Redesigning a minibinder for a Staphylococcus PRD domain-containing protein

The binder covers a largely helical surface of a PRD domain-containing protein from Staphylococcus, where aromatic and aliphatic side chains lie among charged ones. All structures and binding effects described here are computed, not measured.

Target sequence: MDYTRLIIISTLPKDEIGFIAMHIVNASLDENIANIYEITKIIKSMLDIVRYHFNLAINEDELNYSRFMTHLKFFSQRLISHQSLNEVTDESLLEALKQKHAKSDACVDKIADFLLKHYHHQLSNDERVYLILHIARLLK

Starting binder, 76 residues: QSAMRAAFRLLDDALQAEKDGDKAGIISIVKAIFRMKRQTTDPEVRFNLSILLGEFEDDFDDDELEDILADDDDEQ

Backbone model:
Amino acid sequence: MDYTRLIIISTLPKDEIGFIAMHIVNASLDENIANIYEITKIIKSMLDIVRYHFNLAINEDELNYSRFMTHLKFFSQRLISHQSLNEVTDESLLEALKQKHAKSDACVDKIADFLLKHYHHQLSNDERVYLILHIARLLK
Amino acid sequence: QSAMRAAFRLLDDALQAEKDGDKAGIISIVKAIFRMKRQTTDPEVRFNLSILLGEFEDDFDDDELEDILADDDDEQ
């Protein structure tokens, strides 16, 4: 058994093994095991930032937690593949959401600092909108 | 991608209607987002449209929600 795959399996939360297994099958065509490990680290790091910022007791059976994890999957896949969405940056929309969801925006600032420092990735305005919305829904 | 671009415009308009107290405007926009969600076959787009709809989940009473959902059904 490949040590890299063993490390990935042993470091993942139990409930997400099926999720990662699905992507391991797809990634064997286009990505190496190191990228799968890095995607998993990004997801865990972003989740930890949110959990500690809000002092959340995460209930993995909650629908909002499942929705947030699904967003982190899509986000991390795009980040690793260096894909960007066709961005329509409306500063009006982003500013309105920052005002409506100031608590979520403060958490997104921490996520932005982490991604810039550790992955040299500067969040786009569209990425900020998605993160604000998903975190705000998680807090409901 | 172009569906989400249109959805973000609708969200911006709905947030402005919310500031203006224009509840009929919010309802009309939410109905449009529901139609987009019904029409898309892309699971990521469908998921993201559901998140946008969540911004207004608490704005509506049961009668208003029934109207929104009935429009989705009454169209066909």
């Amino acid at each position: 058994m490949d040590y890299t795959r063993l490390i990935i399996i042993s470091t993942l939360p139990k409930d997400e093994i099926g999720f990662i297994a699905m992507h391991i099958v797809n990634a064997s065509l286009d990505e190496n095991i190191a990228n799968i490990y890095e995607i998993t680290k990004i997801i865990k790091s972003m989740l930890d930032i949110v959990r500690y910022h809000f002092n959340l007791a995460i209930n993995e059976d909650e629908l909002n937690y499942s929705r947030f994890m699904t967003h982190l999957k899509f986000f991390s896949q795009r980040l690793i593949s260096h894909q960007s969405l066709n961005e329509v940056t409306d500063e009006s929309l982003l500013e309105a959401l920052k005002q409506k969801h100031a608590k979520s925006d403060a958490c997104v600032d921490k996520i932005a600092d982490f991604l810039l420092k550790h992955y040299h990735h500067q969040l786009s305005n569209d990425e900020r909108v998605y993160l604000i919305l998903h975190i705000a829904r998680l807090l409901k | 991608q172009s569906a989400m671009r249109a959805a973000f415009r609708l969200l911006d308009d709905a947030l402005q209607a919310e500031k203006d107290g224009d509840k009929a405007g919010i309802i009309s926009i939410v109905k449009a987002i529901f139609r987009m969600k019904r029409q898309t076959t892309d699971p990521e787009v469908r998921f993201n449209l559901s998140i946008l709809l969540g911004e207004f989940e608490d704005d509506f009473d049961d009668d208003e929600l029934e109207d929104i959902l009935a429009d989705d059904d009454d169209e066909q």

Each variant is compared with the baseline, the best design so far. Substitutions are always in the binder, and the residues they touch are the target's.

Binder Phe8, in helix 1, rests against Leu93, Asp126, Val129 and Tyr130. Does phenylalanine 8 to histidine favour binding or disfavour it?

Result: It is predicted to disfavour it. No reliable pose emerges, perhaps because the smaller, more polar ring offers less hydrophobic contact.

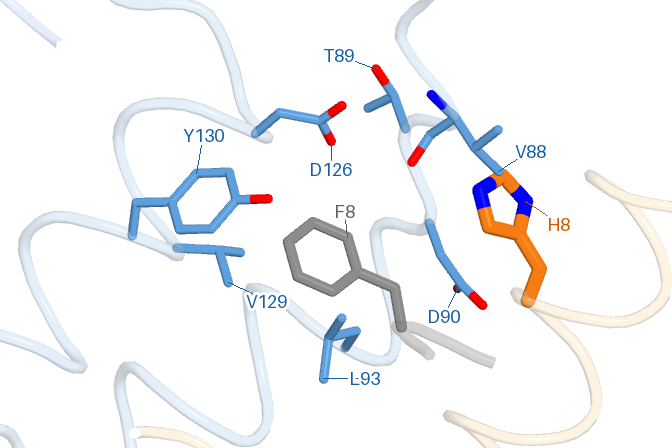
Phenylalanine 8 to histidine, overlaid on the earlier pose near Leu93 and Tyr130, with the old side chain gray, the new orange and target residues blue. Only one of the repeated predictions is pictured each time, with dashes for its possible hydrogen bonds; some don't hold up in repeat predictions, and the text doesn't count them.

Binder Phe47, in helix 3, touches Arg67, Thr70, His71, Phe74 and His134. How would you rate phenylalanine 47 to asparagine?

Result: Highly beneficial in the prediction, and this becomes the baseline. Asn47 touches Arg67 and Thr70 and hydrogen bonds to the Arg67 backbone, while binder Asn48 gains a hydrogen bond to His71. A small amide probably suits this fairly polar spot better than a bulky ring.

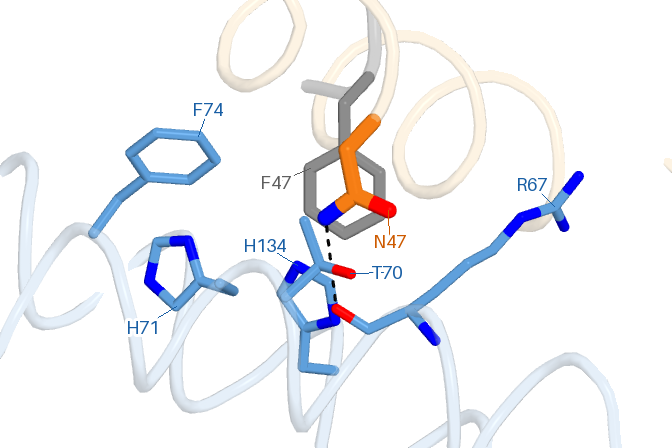
Phenylalanine 47 to asparagine, with Arg67, Thr70 and His71.

Along helix 1 from Phe8, binder Asp12 touches Leu93 and lies near the like-charged Asp90. What would you expect from phenylalanine 8 to valine with aspartate 12 to phenylalanine?

Result: Much weaker predicted binding, with no dependable pose. Valine may be too small to replace the ring, but either substitution could be responsible.

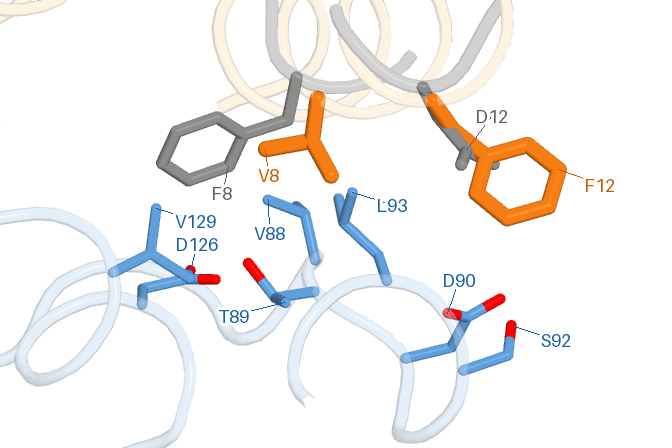
Phenylalanine 8 to valine and aspartate 12 to phenylalanine, with Asp90, Leu93 and Val129.

At the same two sites, does phenylalanine 8 to histidine with aspartate 12 to lysine give the target a stronger partner?

Result: Yes, a stronger one is predicted, and both substitutions are kept. His8 touches Val88, Leu93 and Tyr130 and hydrogen bonds to Thr89 and Tyr130. Lys12 forms a salt bridge with Asp90 and a hydrogen bond with Ser92. Turning repulsion into attraction is a plausible reason, although the two changes arrive together.

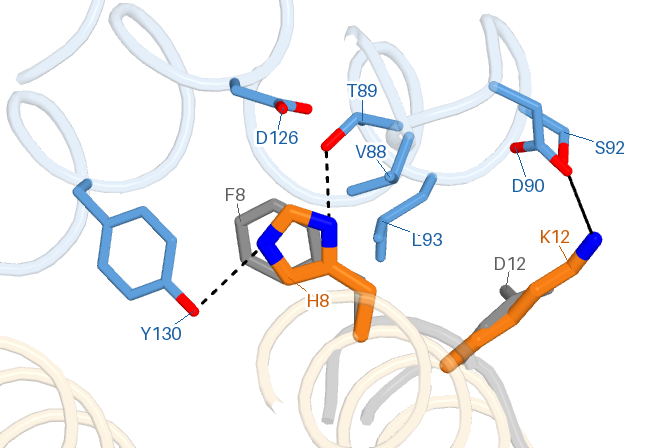
Phenylalanine 8 to histidine and aspartate 12 to lysine, with Thr89, Asp90, Ser92 and Tyr130.

Binder Glu57, in helix 3, forms a salt bridge with Arg137. Does glutamate 57 to tyrosine favour binding or disfavour it?

Result: Neither, the prediction suggests, so the baseline stays. Tyr57 makes no lasting contact, which implies that the bridge contributes little.

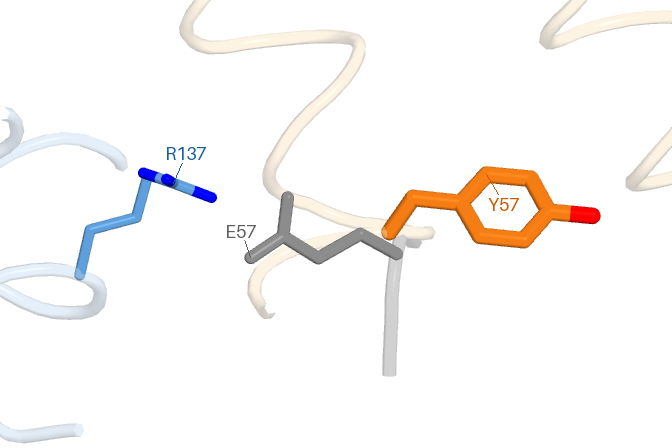
Glutamate 57 to tyrosine, with Arg137.

Binder Pro43, in helix 3, leans on Phe74. How would you rate proline 43 to lysine?

Result: Neutral in the prediction, and not kept. Lys43 also touches Phe74, so this contact seems undemanding.

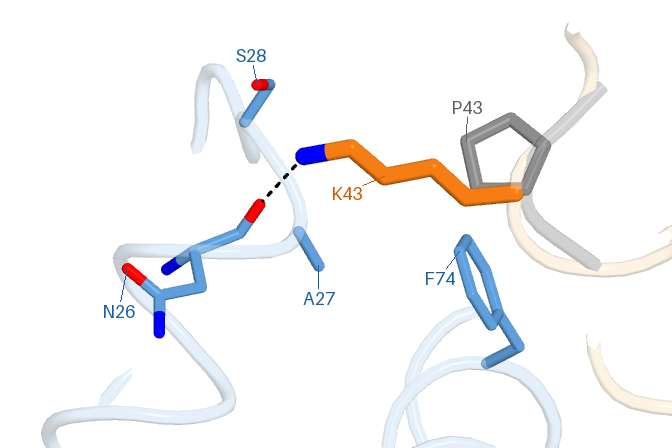
Proline 43 to lysine, with Phe74.

Binder Glu44, in helix 3, touches Phe74 and pairs with Arg78, as Glu57 does with Arg137. What should glutamate 44 to aspartate with glutamate 57 to arginine do to binding?

Result: Essentially nothing is predicted to change in strength, and the baseline stays. Asp44 keeps both contacts, suggesting that a shorter acid suffices, while Arg57 finds no steady partner.

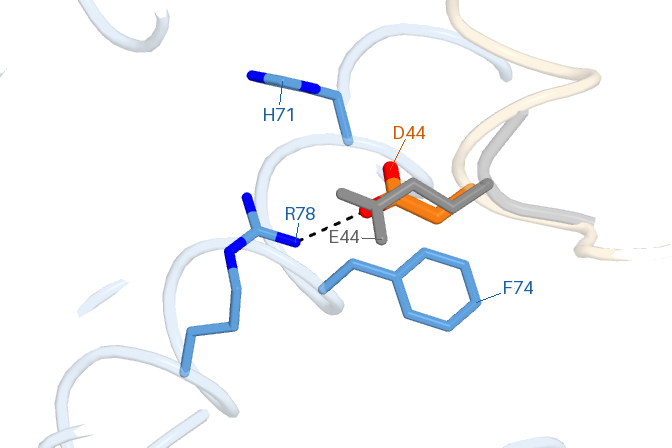
Glutamate 44 to aspartate, with Phe74 and Arg78.

Binder Glu55, in helix 3, pairs with Lys100, hydrogen bonds to His101 and lies against His101 and Leu133. Does glutamate 55 to glycine make a stronger partner?

Result: No, a far weaker one is predicted. Gly55 only grazes Lys100 and Arg137. Losing charge pairing, hydrogen bonding and packing at once probably explains this, and glycine may also loosen the helix.

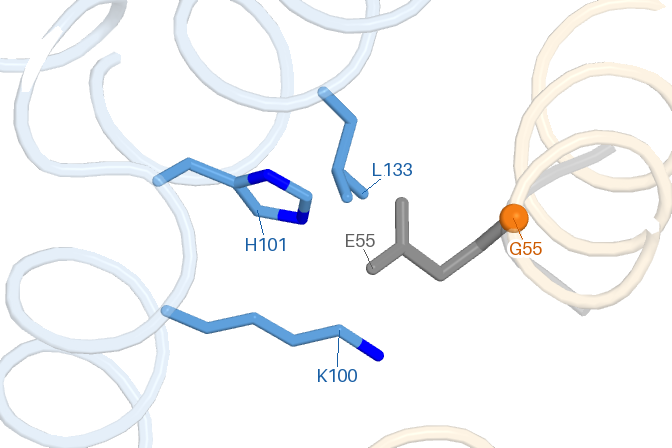
Glutamate 55 to glycine, with Lys100, His101 and Leu133.

Binder Asn48, in helix 3, touches Tyr130, and Glu57 still pairs with Arg137. Does asparagine 48 to isoleucine with glutamate 57 to lysine favour binding or disfavour it?

Result: Neither, as modelled, and the pair is not kept. Ile48 still touches Tyr130, Lys57 sits near the like-charged Arg137, and binder Lys12 loses its bonds to Asp90 and Ser92. The contacts do not explain why this costs so little.

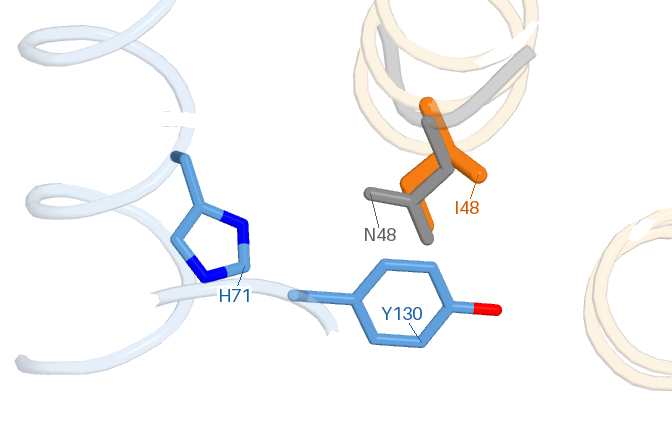
Asparagine 48 to isoleucine, with His71 and Tyr130.

Binder Leu15, in helix 1, meets Leu97, and Leu52, in helix 3, meets Tyr130. How would you rate leucine 15 to phenylalanine with leucine 52 to glutamate?

Result: Harmful, by prediction. The pose shifts and Phe15 has no steady contact, while Glu52 touches Phe74, pairs with Arg78 and hydrogen bonds to Tyr130. The new bonds apparently fail to repay the disturbed packing, though neither substitution can be singled out.

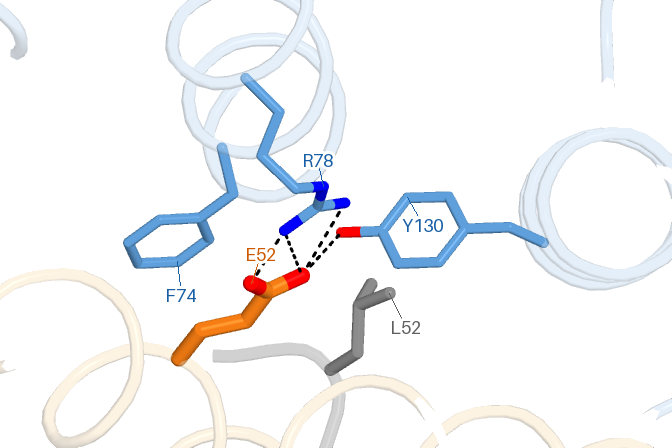
Leucine 52 to glutamate, with Phe74, Arg78 and Tyr130 and the old binder overlaid on the new pose.

Binder Leu15 still rests on Leu97. What would you expect from leucine 15 to tryptophan alone?

Result: No clear change in predicted binding, so leucine stays. Trp15 spreads across Leu93, Ala96 and Leu97, but binder Glu18 loses its salt bridge with Lys100. Gain and loss may cancel.

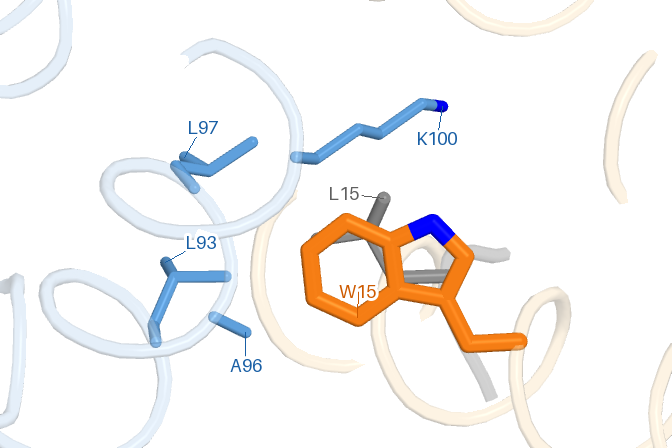
Leucine 15 to tryptophan, with Leu93, Ala96, Leu97 and Lys100.

Binder His8 touches Val88 and Leu93 and bonds to Thr89 and Tyr130. Does histidine 8 to phenylalanine make a stronger partner?

Result: No, an equivalent one is predicted, so histidine stays. Phe8 regains its original contacts. Since either ring serves alongside Lys12, the earlier paired gain probably came mainly from the lysine. Histidine's poor showing in the starting design suggests that it depends on its surroundings.

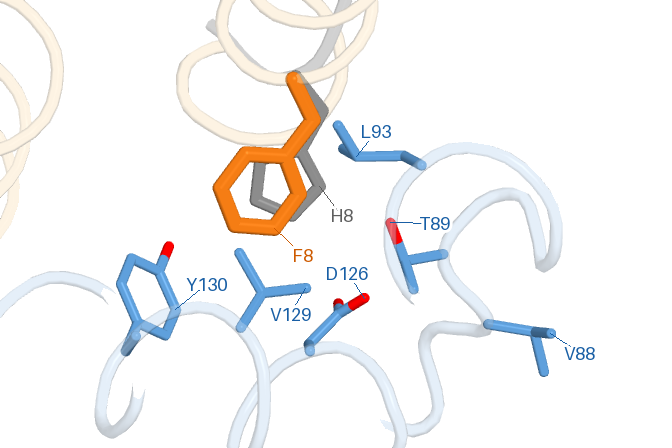
Histidine 8 to phenylalanine, with Leu93, Asp126, Val129 and Tyr130.

Binder Ile51, in helix 3, nestles among Tyr130, Leu133, His134 and Arg137. Does isoleucine 51 to tyrosine favour binding or disfavour it?

Result: It strongly disfavours predicted binding, and no reliable pose is found. The ring is probably too large for the space.

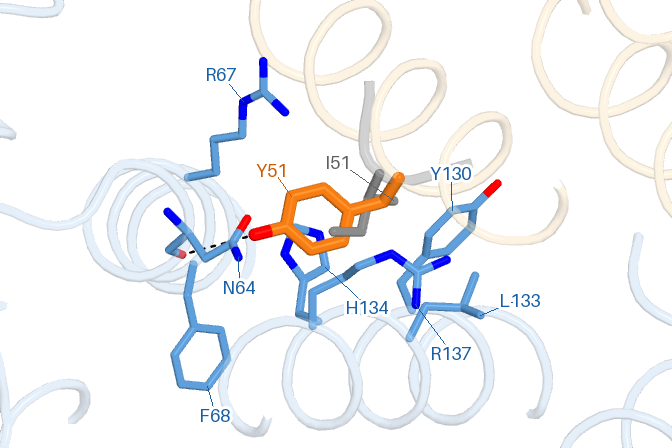
Isoleucine 51 to tyrosine, with Tyr130, Leu133, His134 and Arg137.

With Leu15 on Leu97 and Ile51 in that same cluster, how would you rate leucine 15 to methionine with isoleucine 51 to glutamate?

Result: Very harmful in the prediction. Met15 touches Ala96 and Leu97. Glu51 pairs with Arg67 and touches His134 and Arg137, but leaves Tyr130 and Leu133. A charge in this partly hydrophobic site is the likelier cause, though it is not tested alone.

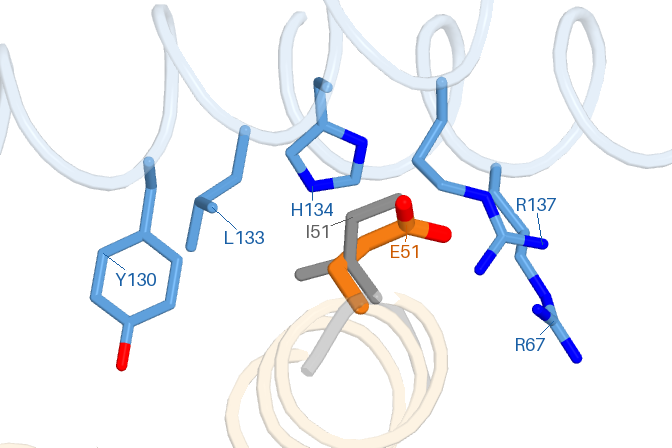
Isoleucine 51 to glutamate, with Arg67, Tyr130 and Leu133.

What would you expect isoleucine 51 to methionine to do at that site?

Result: Weaken binding, the prediction says. Met51 keeps Leu133, His134 and Arg137 but loses Tyr130. Hydrophobicity alone seems insufficient, and isoleucine's compact, branched shape may fit better.

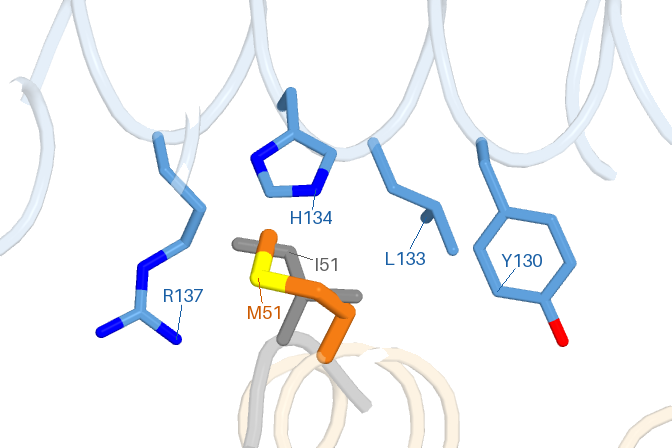
Isoleucine 51 to methionine, with Tyr130, Leu133, His134 and Arg137.

Binder Gly54, in helix 3, makes a backbone hydrogen bond to Arg137. Does glycine 54 to alanine make a stronger partner?

Result: Yes, as computed, and it becomes the baseline. Ala54 keeps the bond and adds packing against Arg137, which also gains a salt bridge from binder Asp58. Binder Lys37 moves away from the like-charged Arg67, though Asn47 and Ser50 stop packing there too. The methyl group probably fills a small gap and steadies the helix.

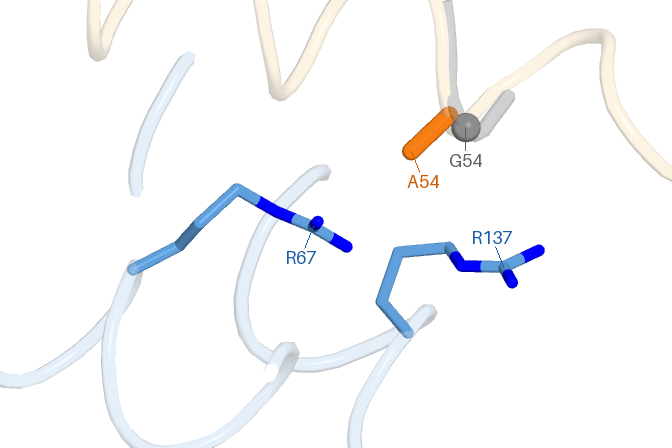
Glycine 54 to alanine, with Arg67 and Arg137.

Binder Lys19, in helix 1, just brushes Gln99, while Glu44 engages Phe74 and Arg78. Does lysine 19 to arginine with glutamate 44 to glycine favour binding or disfavour it?

Result: The pair is predicted to disfavour it. Arg19 only grazes Ala96, and Gly44 only Phe74. Losing the Arg78 bridge, which aspartate preserved, is a likely but unisolated cause.

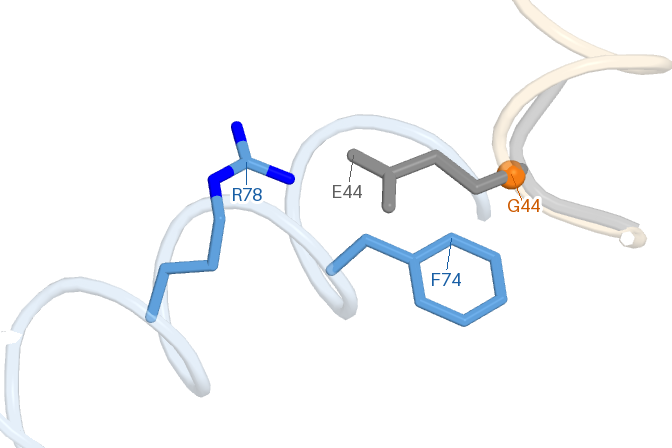
Glutamate 44 to glycine, with Phe74 and Arg78.

Binder Ile51 remains among Tyr130, Leu133, His134 and Arg137. How would you rate isoleucine 51 to threonine?

Result: Harmful, as modelled. Thr51 touches Leu133 and His134 and hydrogen bonds to the latter, but misses Tyr130 and Arg137. Branching seems inadequate without isoleucine's size and nonpolar surface.

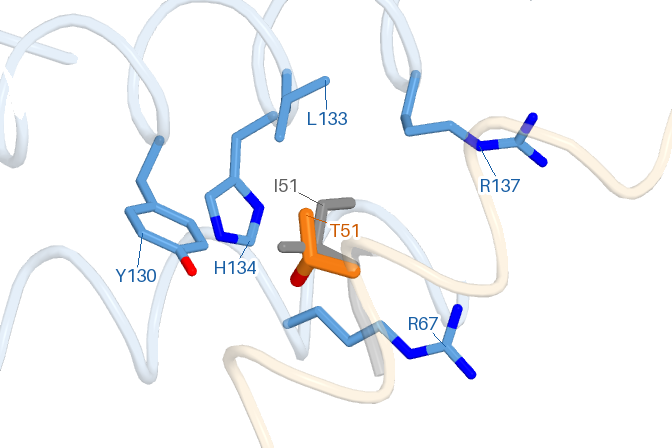
Isoleucine 51 to threonine, with Tyr130, Leu133, His134 and Arg137.

The best design carries His8, Lys12, Asn47 and Ala54, and is predicted to bind far better than the start.

Final binder: QSAMRAAHRLLKDALQAEKDGDKAGIISIVKAIFRMKRQTTDPEVRNNLSILLAEFEDDFDDDELEDILADDDDEQ

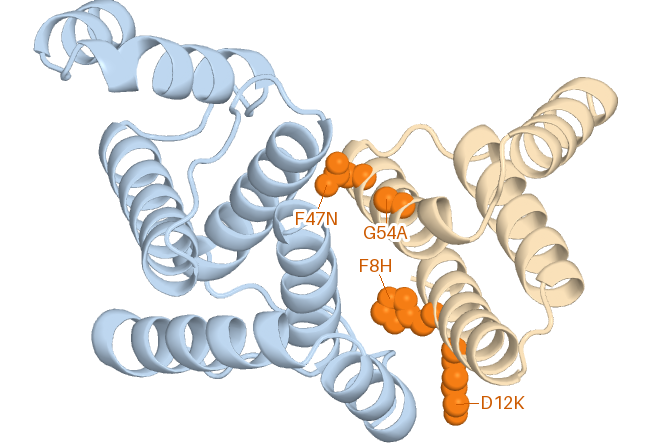
The final complex, target pale blue and binder pale orange, with side chains that differ from the start as orange spheres.

On binder helix 3, the predictions favour isoleucine at 51 against Tyr130, Leu133, His134 and Arg137, and glutamate at 55 facing Lys100 and His101. They also favour a small amide at 47 for the Arg67 backbone, alanine at 54 beside Arg137, and probably an acid at 44 for Arg78. On helix 1, they favour a ring at 8 near Leu93 and Tyr130, lysine at 12 near Asp90, and a hydrophobic contact from 15 to Leu97. Positions 43 and 57 appear tolerant.

The predictions argue against phenylalanine at 47, glycine at 55, and bulkier, more flexible or polar replacements at 51. Less certainly, they discourage valine at 8, an acid at 12 or 52, and glycine at 44.